Substitutions in a minibinder against adenylate kinase

The target was adenylate kinase from Bacillota: MKPLLHIYGASGSGTSTLGRYLAEQFQYAFLDSDDYFWLPTDPKFTTKRPIEQRVPLIRQDIAAAENGAVLSGSLVGWGDALIPDFTLAVRVVTDTPTRMARIKQREYARFGVRILPGGDMYDHHQAFLQWAAGYDDGGLDTRSAVLHNEWQKQLACPILTVDGTAPLAETAARVEELLCSAN

The starting design was a minibinder of 65 residues: PPMTREEIDERRALLLEWLERLRRRKRASGFGHRNSTAEDYFDDDAYVNFAIRVALRMLRELDAL

Structure prediction before any mutation:
């Protein structure tokens, strides 16, 4: 049975970076939940995919993966049908100031001047920052650590909690150890 | 450790407040009220439904104490 790793955490925590690193090291497919949540429009990240289409597309890509897959990004509510398929889950924890800095850097790389004042993505960017900043202190009524704590209780696989600022090679070694002992 | 009665009451009030906000979001979504908070833009109905189920479960657990 091919491994399926799920990597999750707050926006800006480093889940995609870790996911790409692990996929390259293990020669797994890298799957980003955002590619299934959002339609591939221009600008990106503006039009949601119909929810009933997301999990089937993920499953198609998992089935096509030769050696296994890494699925990075939150699935809360919409991807829960995949929970029984996870071999290992990795929760990435990163402090809010670091997450906010990473989000700003990533969004500028994606959109450039469009996220600056006067740009057509400025309001979208400000809204995303505000939404993401609430993770550590938010309640159940928002995307929060509290909600992720409750969501992860549904996982049947082992959960490894990692520091999102730790060296990638160190984290990858911990993941590899758990995969090998799970045999 | 066991929660005090005061802690139980505070948590219950907080859960009810969160639940009311979630239900309000769901009602607004059903009537085409889309231009709102960042949460409405970056979340969908599946997220809201899950959060409601969690809040209700936590209320039931709290009531059993």
């Amino acid at each position: 049975m091919k491994p399926l790793l799920h990597i999750y955490g707050a926006s800006g925590s480093g889940t995609s970076t870790l996911g790409r690193y692990l996929a390259e090291q293990f020669q797994y497919a890298f799957l980003d939940s955002d590619d299934y949540f959002w339609l591939p429009t221009d600008p990106k990240f503006t039009t949601k995919r119909p929810i009933e289409q997301r999990v089937p597309l993920i499953r198609q890509d998992i089935a096509a993966a030769e050696n296994g897959a890494v699925l990075s990004g939150s699935l809360v509510g919409w991807g829960d049908a995949l929970i029984p398929d996870f071999t290992l889950a990795v929760r990435v924890v990163t402090d809010t100031p670091t997450r906010m800095a990473r989000i700003k850097q990533r969004e500028y790389a994606r959109f450039g001047v469009r996220i600056l004042p006067g740009g057509d993505m400025y309001d979208h960017h400000q809204a995303f920052l505000q939404w993401a900043a609430g993770y550590d202190d938010g309640g159940l009524d928002t995307r929060s650590a509290v909600l992720h704590n409750e969501w992860q209780k549904q996982l049947a696989c082992p959960i490894l909690t990692v520091d999102g600022t730790a060296p990638l090679a160190e984290t990858a070694a911990r993941v590899e150890e758990l995969l090998c002992s799970a045999n | 450790p066991p929660m005090t009665r005061e802690e139980i009451d505070e948590r219950r009030a907080l859960l009810l407040e969160w639940l009311e906000r979630l239900r309000r979001r769901k009602r607004a979504s059903g009537f085409g009220h889309r231009n709102s908070t960042a949460e409405d833009y970056f979340d969908d109905d599946a997220y809201v439904n899950f959060a409601i189920r969690v809040a209700l479960r936590m209320l039931r657990e709290l009531d059993a104490l």

In the starting model, the binder's first helix lay against the target loop around Leu140 and Asp141. A binder loop placed Tyr41 and Phe42 by the target's Trp38 and His124, while the second helix set Tyr47 and Phe50 against the target's Val76 and Leu147. All structures and effects on binding described here were computed, not measured. Each round altered the current lead, initially the starting design.

Round 1 introduced E39T, and predicted binding was essentially unchanged. In the binder loop, Glu39 had only grazed the target's Trp131 and Thr142, and threonine grazed just Trp131, suggesting that little was at stake. The substitution was not kept.

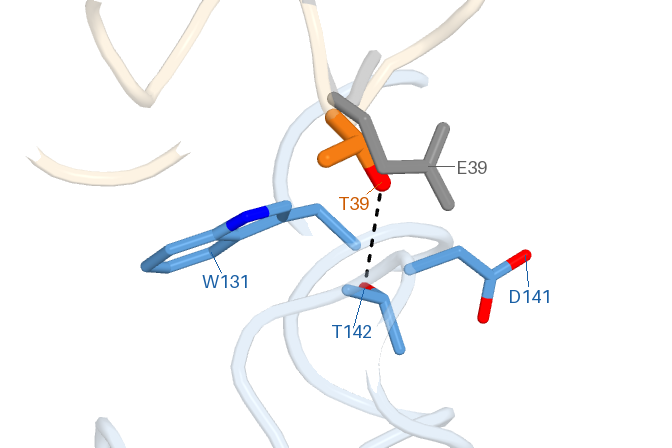
E39T near target Trp131, Asp141 and Thr142, with the old side chain gray, the new one orange and target residues blue. These views use one predicted model apiece and draw its polar contacts as dashes; only those that persist from model to model count as bonds in the text.

Round 2 combined W18Y, F42K, Y47Q and F50S, and predicted affinity decreased sharply. The original aromatic side chains had covered target residues including Leu140, Trp131 and Leu147. Losing so much nonpolar surface was a plausible cause, but the variant could not be placed reliably and was discarded.

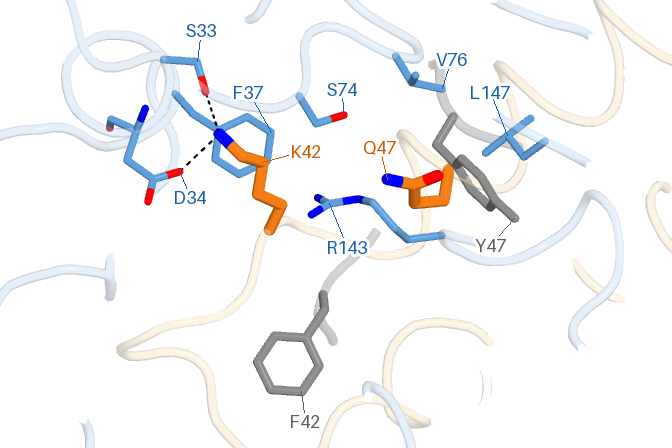
F42K and Y47Q, with target Asp34, Phe37, Val76 and Arg143.

In round 3, L22M, Y41D, A46F and R57K greatly reduced predicted binding. Binder Tyr41 had rested against target Trp38 and hydrogen-bonded to His124, while binder Ala46 fitted against target Ile51, Gly77 and Trp78. Aspartate may have sacrificed packing and phenylalanine caused crowding, though no dependable model of the complex emerged to show either.

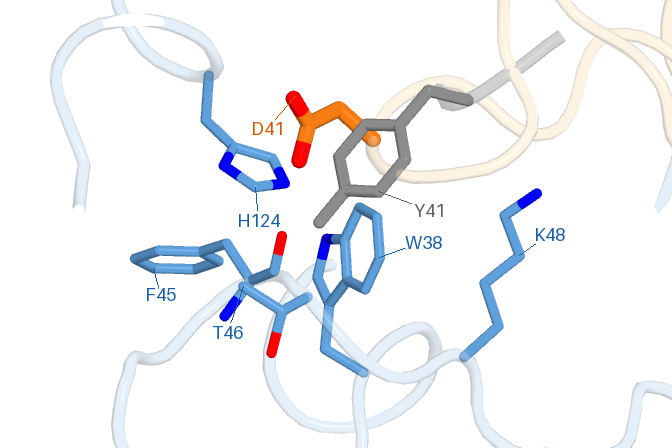
Y41D beside target Trp38, Lys48 and His124.

The substitutions of round 4, W18H, E39V, A46L and F50M, were expected to hurt binding severely. They enlarged Ala46 again and removed the Phe50 ring from target Val76, Leu147 and Trp151. The new binding arrangement was uncertain, and no single substitution could be blamed.

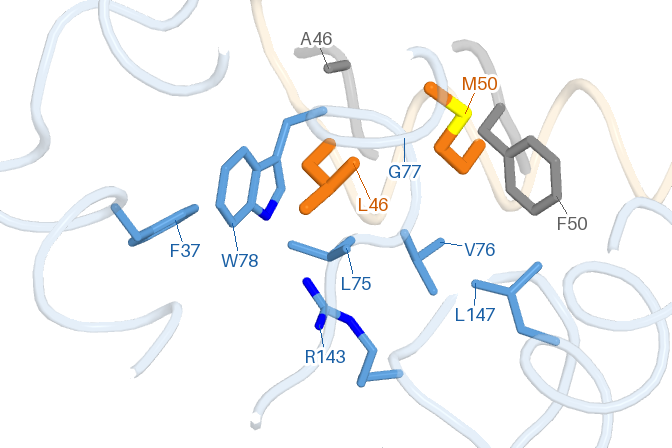
F50M and A46L laid onto the earlier design's pose, with target Val76, Trp78 and Leu147.

With E39D, F42W, Y47Q and A51L in round 5, predicted affinity decreased steeply. Tryptophan at binder position 42 kept most of phenylalanine's partners but lost target Trp38. Gln47 only brushed the patch where tyrosine had packed and hydrogen-bonded, and the first helix also lost packing. New contacts, including binder Leu51 against target Leu140, apparently did not compensate.

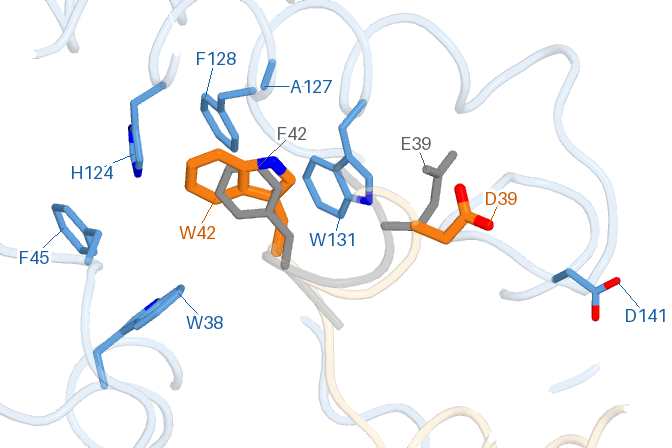
F42W and E39D among target Trp38, His124, Phe128 and Trp131.

Round 6 brought R21L, A38E, D44A and A46S, which reduced predicted binding. Replacing binder Arg21 and Asp44 removed salt bridges to target Asp141 and Arg54, respectively. Glu38 lost alanine's contact with target Ala127 and Trp131, and Ser46 retained only target Trp78. Any of these losses could have contributed.

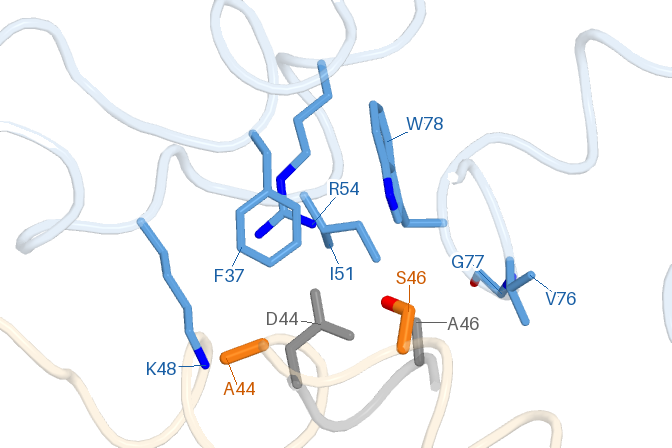
A46S and D44A, with target Lys48, Ile51, Arg54 and Trp78.

In round 7, D40W left predicted binding about the same. Binder residue 40 gave up a backbone hydrogen bond to target Lys48 and instead packed against Trp38, Phe45, Thr46 and His124. Nearby, binder Ala38 lost its packing, so gains and losses may have cancelled. The current lead stayed.

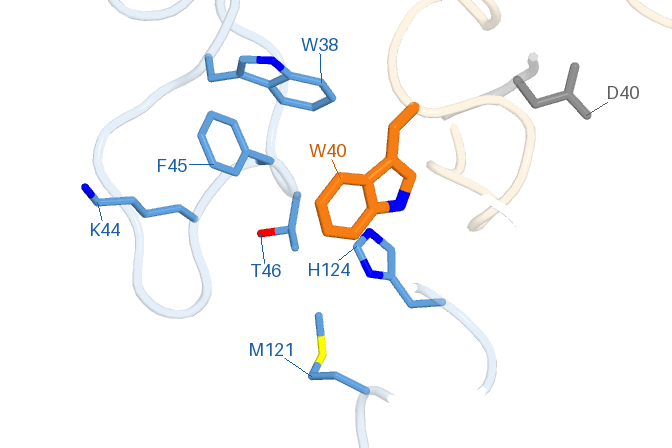
D40W near target Trp38, Phe45 and His124, with the old binder laid onto the new pose.

Round 8 tested L22Y in the first helix, and predicted affinity decreased. Leucine had lain against target Asp141; tyrosine kept that contact, reached Leu140 and hydrogen-bonded to the target backbone at Leu140 and Thr142. These added contacts did not explain the decrease.

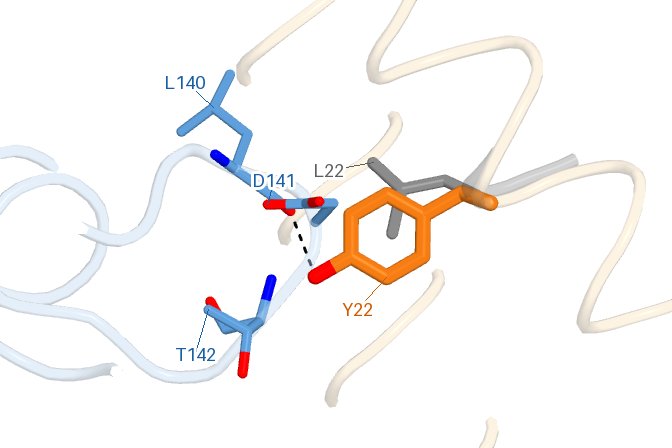
L22Y beside target Leu140, Asp141 and Thr142.

The pair L22G and E39D in round 9 was expected to hurt binding. Glycine withdrew most of the contact with target Asp141, although binder Asp39 packed against target Trp131 and hydrogen-bonded to Thr142. Glycine also tends to destabilize helices, which may have outweighed the gain in the loop.

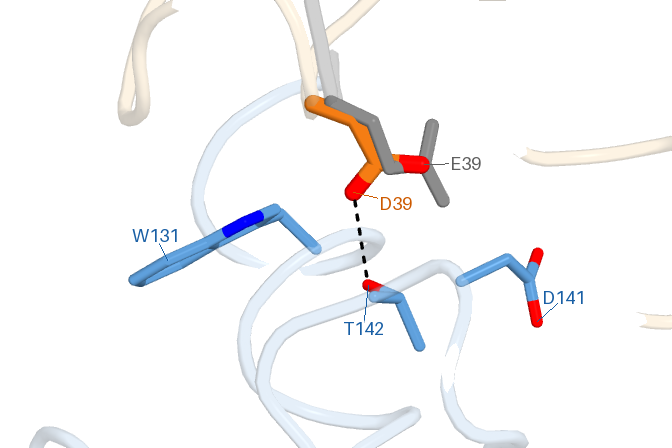
E39D with target Trp131, Asp141 and Thr142.

Round 10 made the single substitution V54R, and predicted binding was greatly reduced. On the second helix, Val54 had nestled against target Leu140 and Glu150. Arginine might seem a natural partner for that glutamate, but the variant found no reliable placement. A long, charged side chain probably fitted poorly where a compact, nonpolar one had sat.

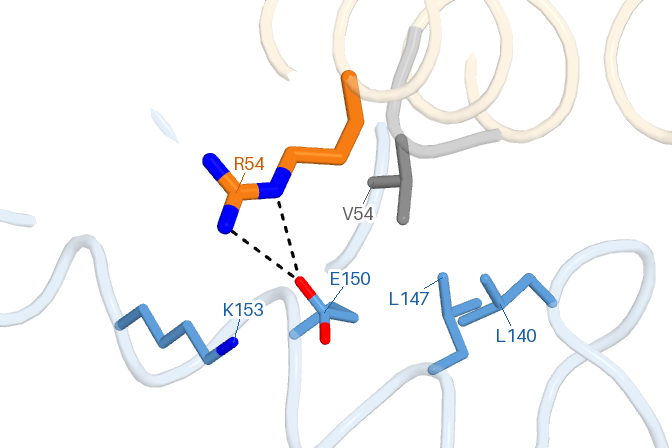
V54R near target Leu140, Leu147, Glu150 and Lys153.

In round 11, L15P, L22M, F50Y and V54L decreased predicted affinity substantially. Met22, Tyr50 and Leu54 preserved their predecessors' contacts, and Tyr50 added a hydrogen bond to target Gln154. However, binder Ala46 lost its packing against target Gly77 and Trp78. Proline may also have disrupted the first helix, even from a position at the edge of the interface.

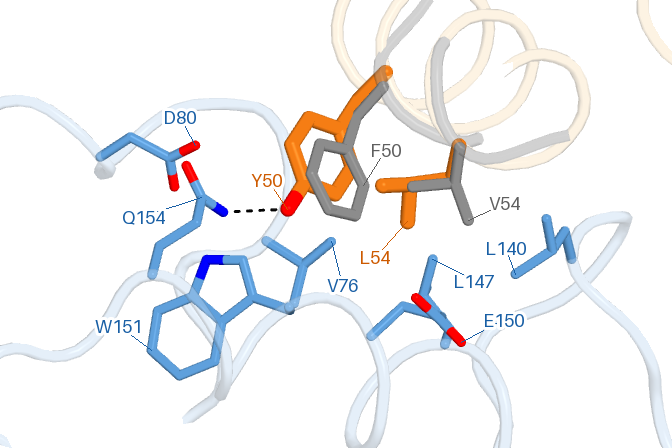
F50Y and V54L, with target Val76, Leu140, Trp151 and Gln154.

Round 12 paired L22F with Y47L, and predicted binding was reduced. Leu47 touched the same target residues as tyrosine but lacked its ring and its hydrogen bonds to the backbone of Thr142 and Arg143. Binder Phe22 added contact with target Leu140, as tyrosine had in round 8. Either substitution could have been responsible, and the starting design remained the current lead.

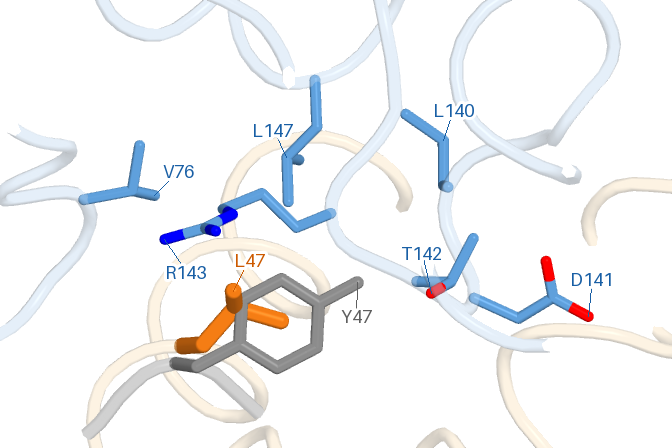
Y47L among target Val76, Thr142, Arg143 and Leu147.

Round 13 paired H33R with D45E, and predicted binding was improved. Neither position, in the loop and second helix respectively, touched the target consistently before or after. Elsewhere, binder Phe50 gained contact with target Gln154, and binder Tyr41 lost its hydrogen bond to target His124. The contacts offered no clear explanation, but both substitutions entered the current lead.

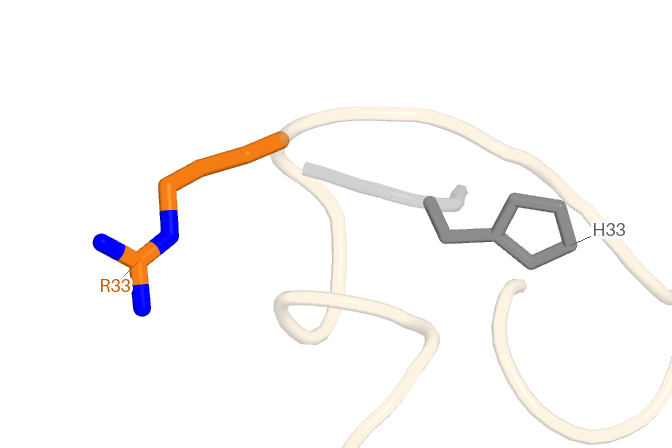
H33R, with the old binder laid onto the new pose and no target residue near enough to draw.

In round 14, L15Y, Y41W, F42T and F50I sharply reduced predicted binding. Small, branched side chains replaced the rings that had met target Trp38, Phe128 and Trp131 at one patch and Leu147 and Trp151 at another. Lost aromatic packing was a reasonable suspect, although the rejected variant gave no trustworthy model of the complex.

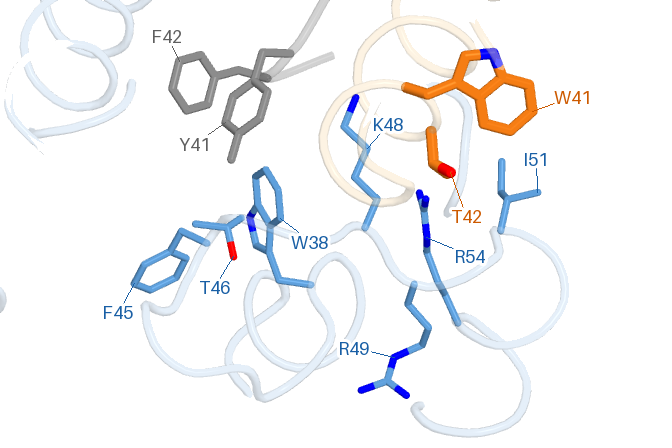
Y41W and F42T laid onto the earlier design's pose, with target Trp38, Phe45 and Lys48.

Round 15 combined Y41G, D43E, Y47F and A55V, and predicted affinity increased. Gly41 lost contact with target His124 but kept the backbone hydrogen bond to Lys48. Glu43 preserved the salt bridge to target Arg143 and now packed against it and Trp131, while binder Val55 made fuller contact with target Leu140 than alanine had. Phe47 retained tyrosine's packing without its hydrogen bonds, suggesting that the hydroxyl was dispensable. All four were carried forward, and none could be credited alone.

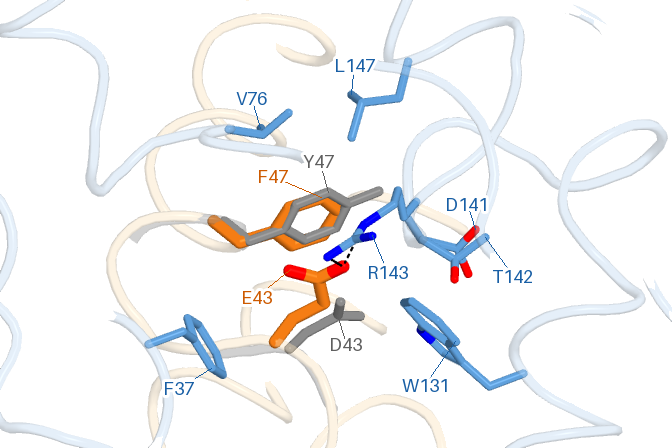
Y47F and D43E, with target Val76, Trp131, Arg143 and Leu147.

After R24E, F42Q, E43F and F47S in round 16, predicted binding was roughly unchanged. The binder shifted, and its Phe43 took over target Thr142, Arg143 and Leu147 from the former Phe47. Gln42 left the aromatic patch to hydrogen-bond with target Asp34, Ser47 bonded to the backbone of target Val76, and position 24 stayed off the interface. One ring may thus have stood in for another. The variant was not adopted.

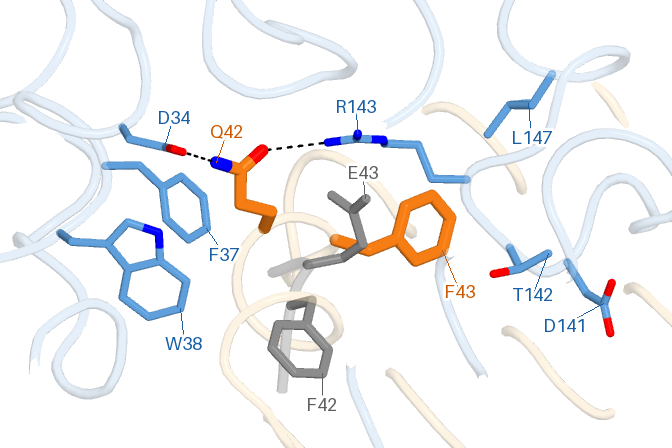
F42Q and E43F near target Asp34, Phe37, Arg143 and Leu147.

Round 17 introduced M58Q, which was expected to help binding. On the second helix, methionine had lain against target Leu140 and Glu150, whereas glutamine hydrogen-bonded to Glu150. An amide probably suited this charged neighbor better than a nonpolar chain did, and the substitution was kept.

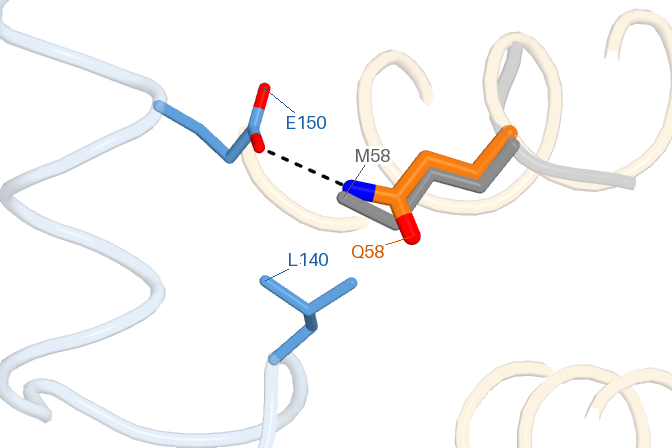
M58Q beside target Leu140 and Glu150.

The best design therefore carried H33R, Y41G, D43E, D45E, Y47F, A55V and M58Q. Its predicted binding was greatly improved over the start, and its interface was modelled with confidence.

Its sequence was: PPMTREEIDERRALLLEWLERLRRRKRASGFGRRNSTAEDGFEDEAFVNFAIRVVLRQLRELDAL

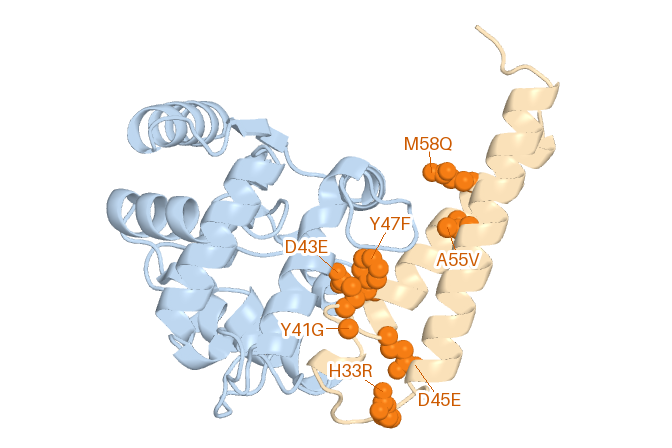
The whole final complex, with the target pale blue, the binder pale orange and side chains that differ from the start as orange spheres.

Against this target, the predictions favored aromatic rings on nonpolar patches: binder Phe42 against target Trp38, Phe128 and Trp131, and binder Phe47 and Phe50 around target Val76 and Leu147. Binder Trp18, Val54 and Val55 covered target Leu140, and the small Ala46 fitted by target Trp78. Around this packing, the favored design paired binder Arg21, Asp44 and Arg57 with the opposite charges of target Asp141, Arg54 and Glu150. It also offered Glu150 a hydrogen-bond donor at binder position 58 and held target Lys48 through the binder loop's backbone.

The predictions argued most directly against arginine at binder position 54 and tyrosine at 22. On the weaker evidence of combined substitutions, they also discouraged enlarging Ala46, breaking salt bridges, placing proline or glycine in the first helix, and removing the rings at 42, 47 or 50 without compensating contacts.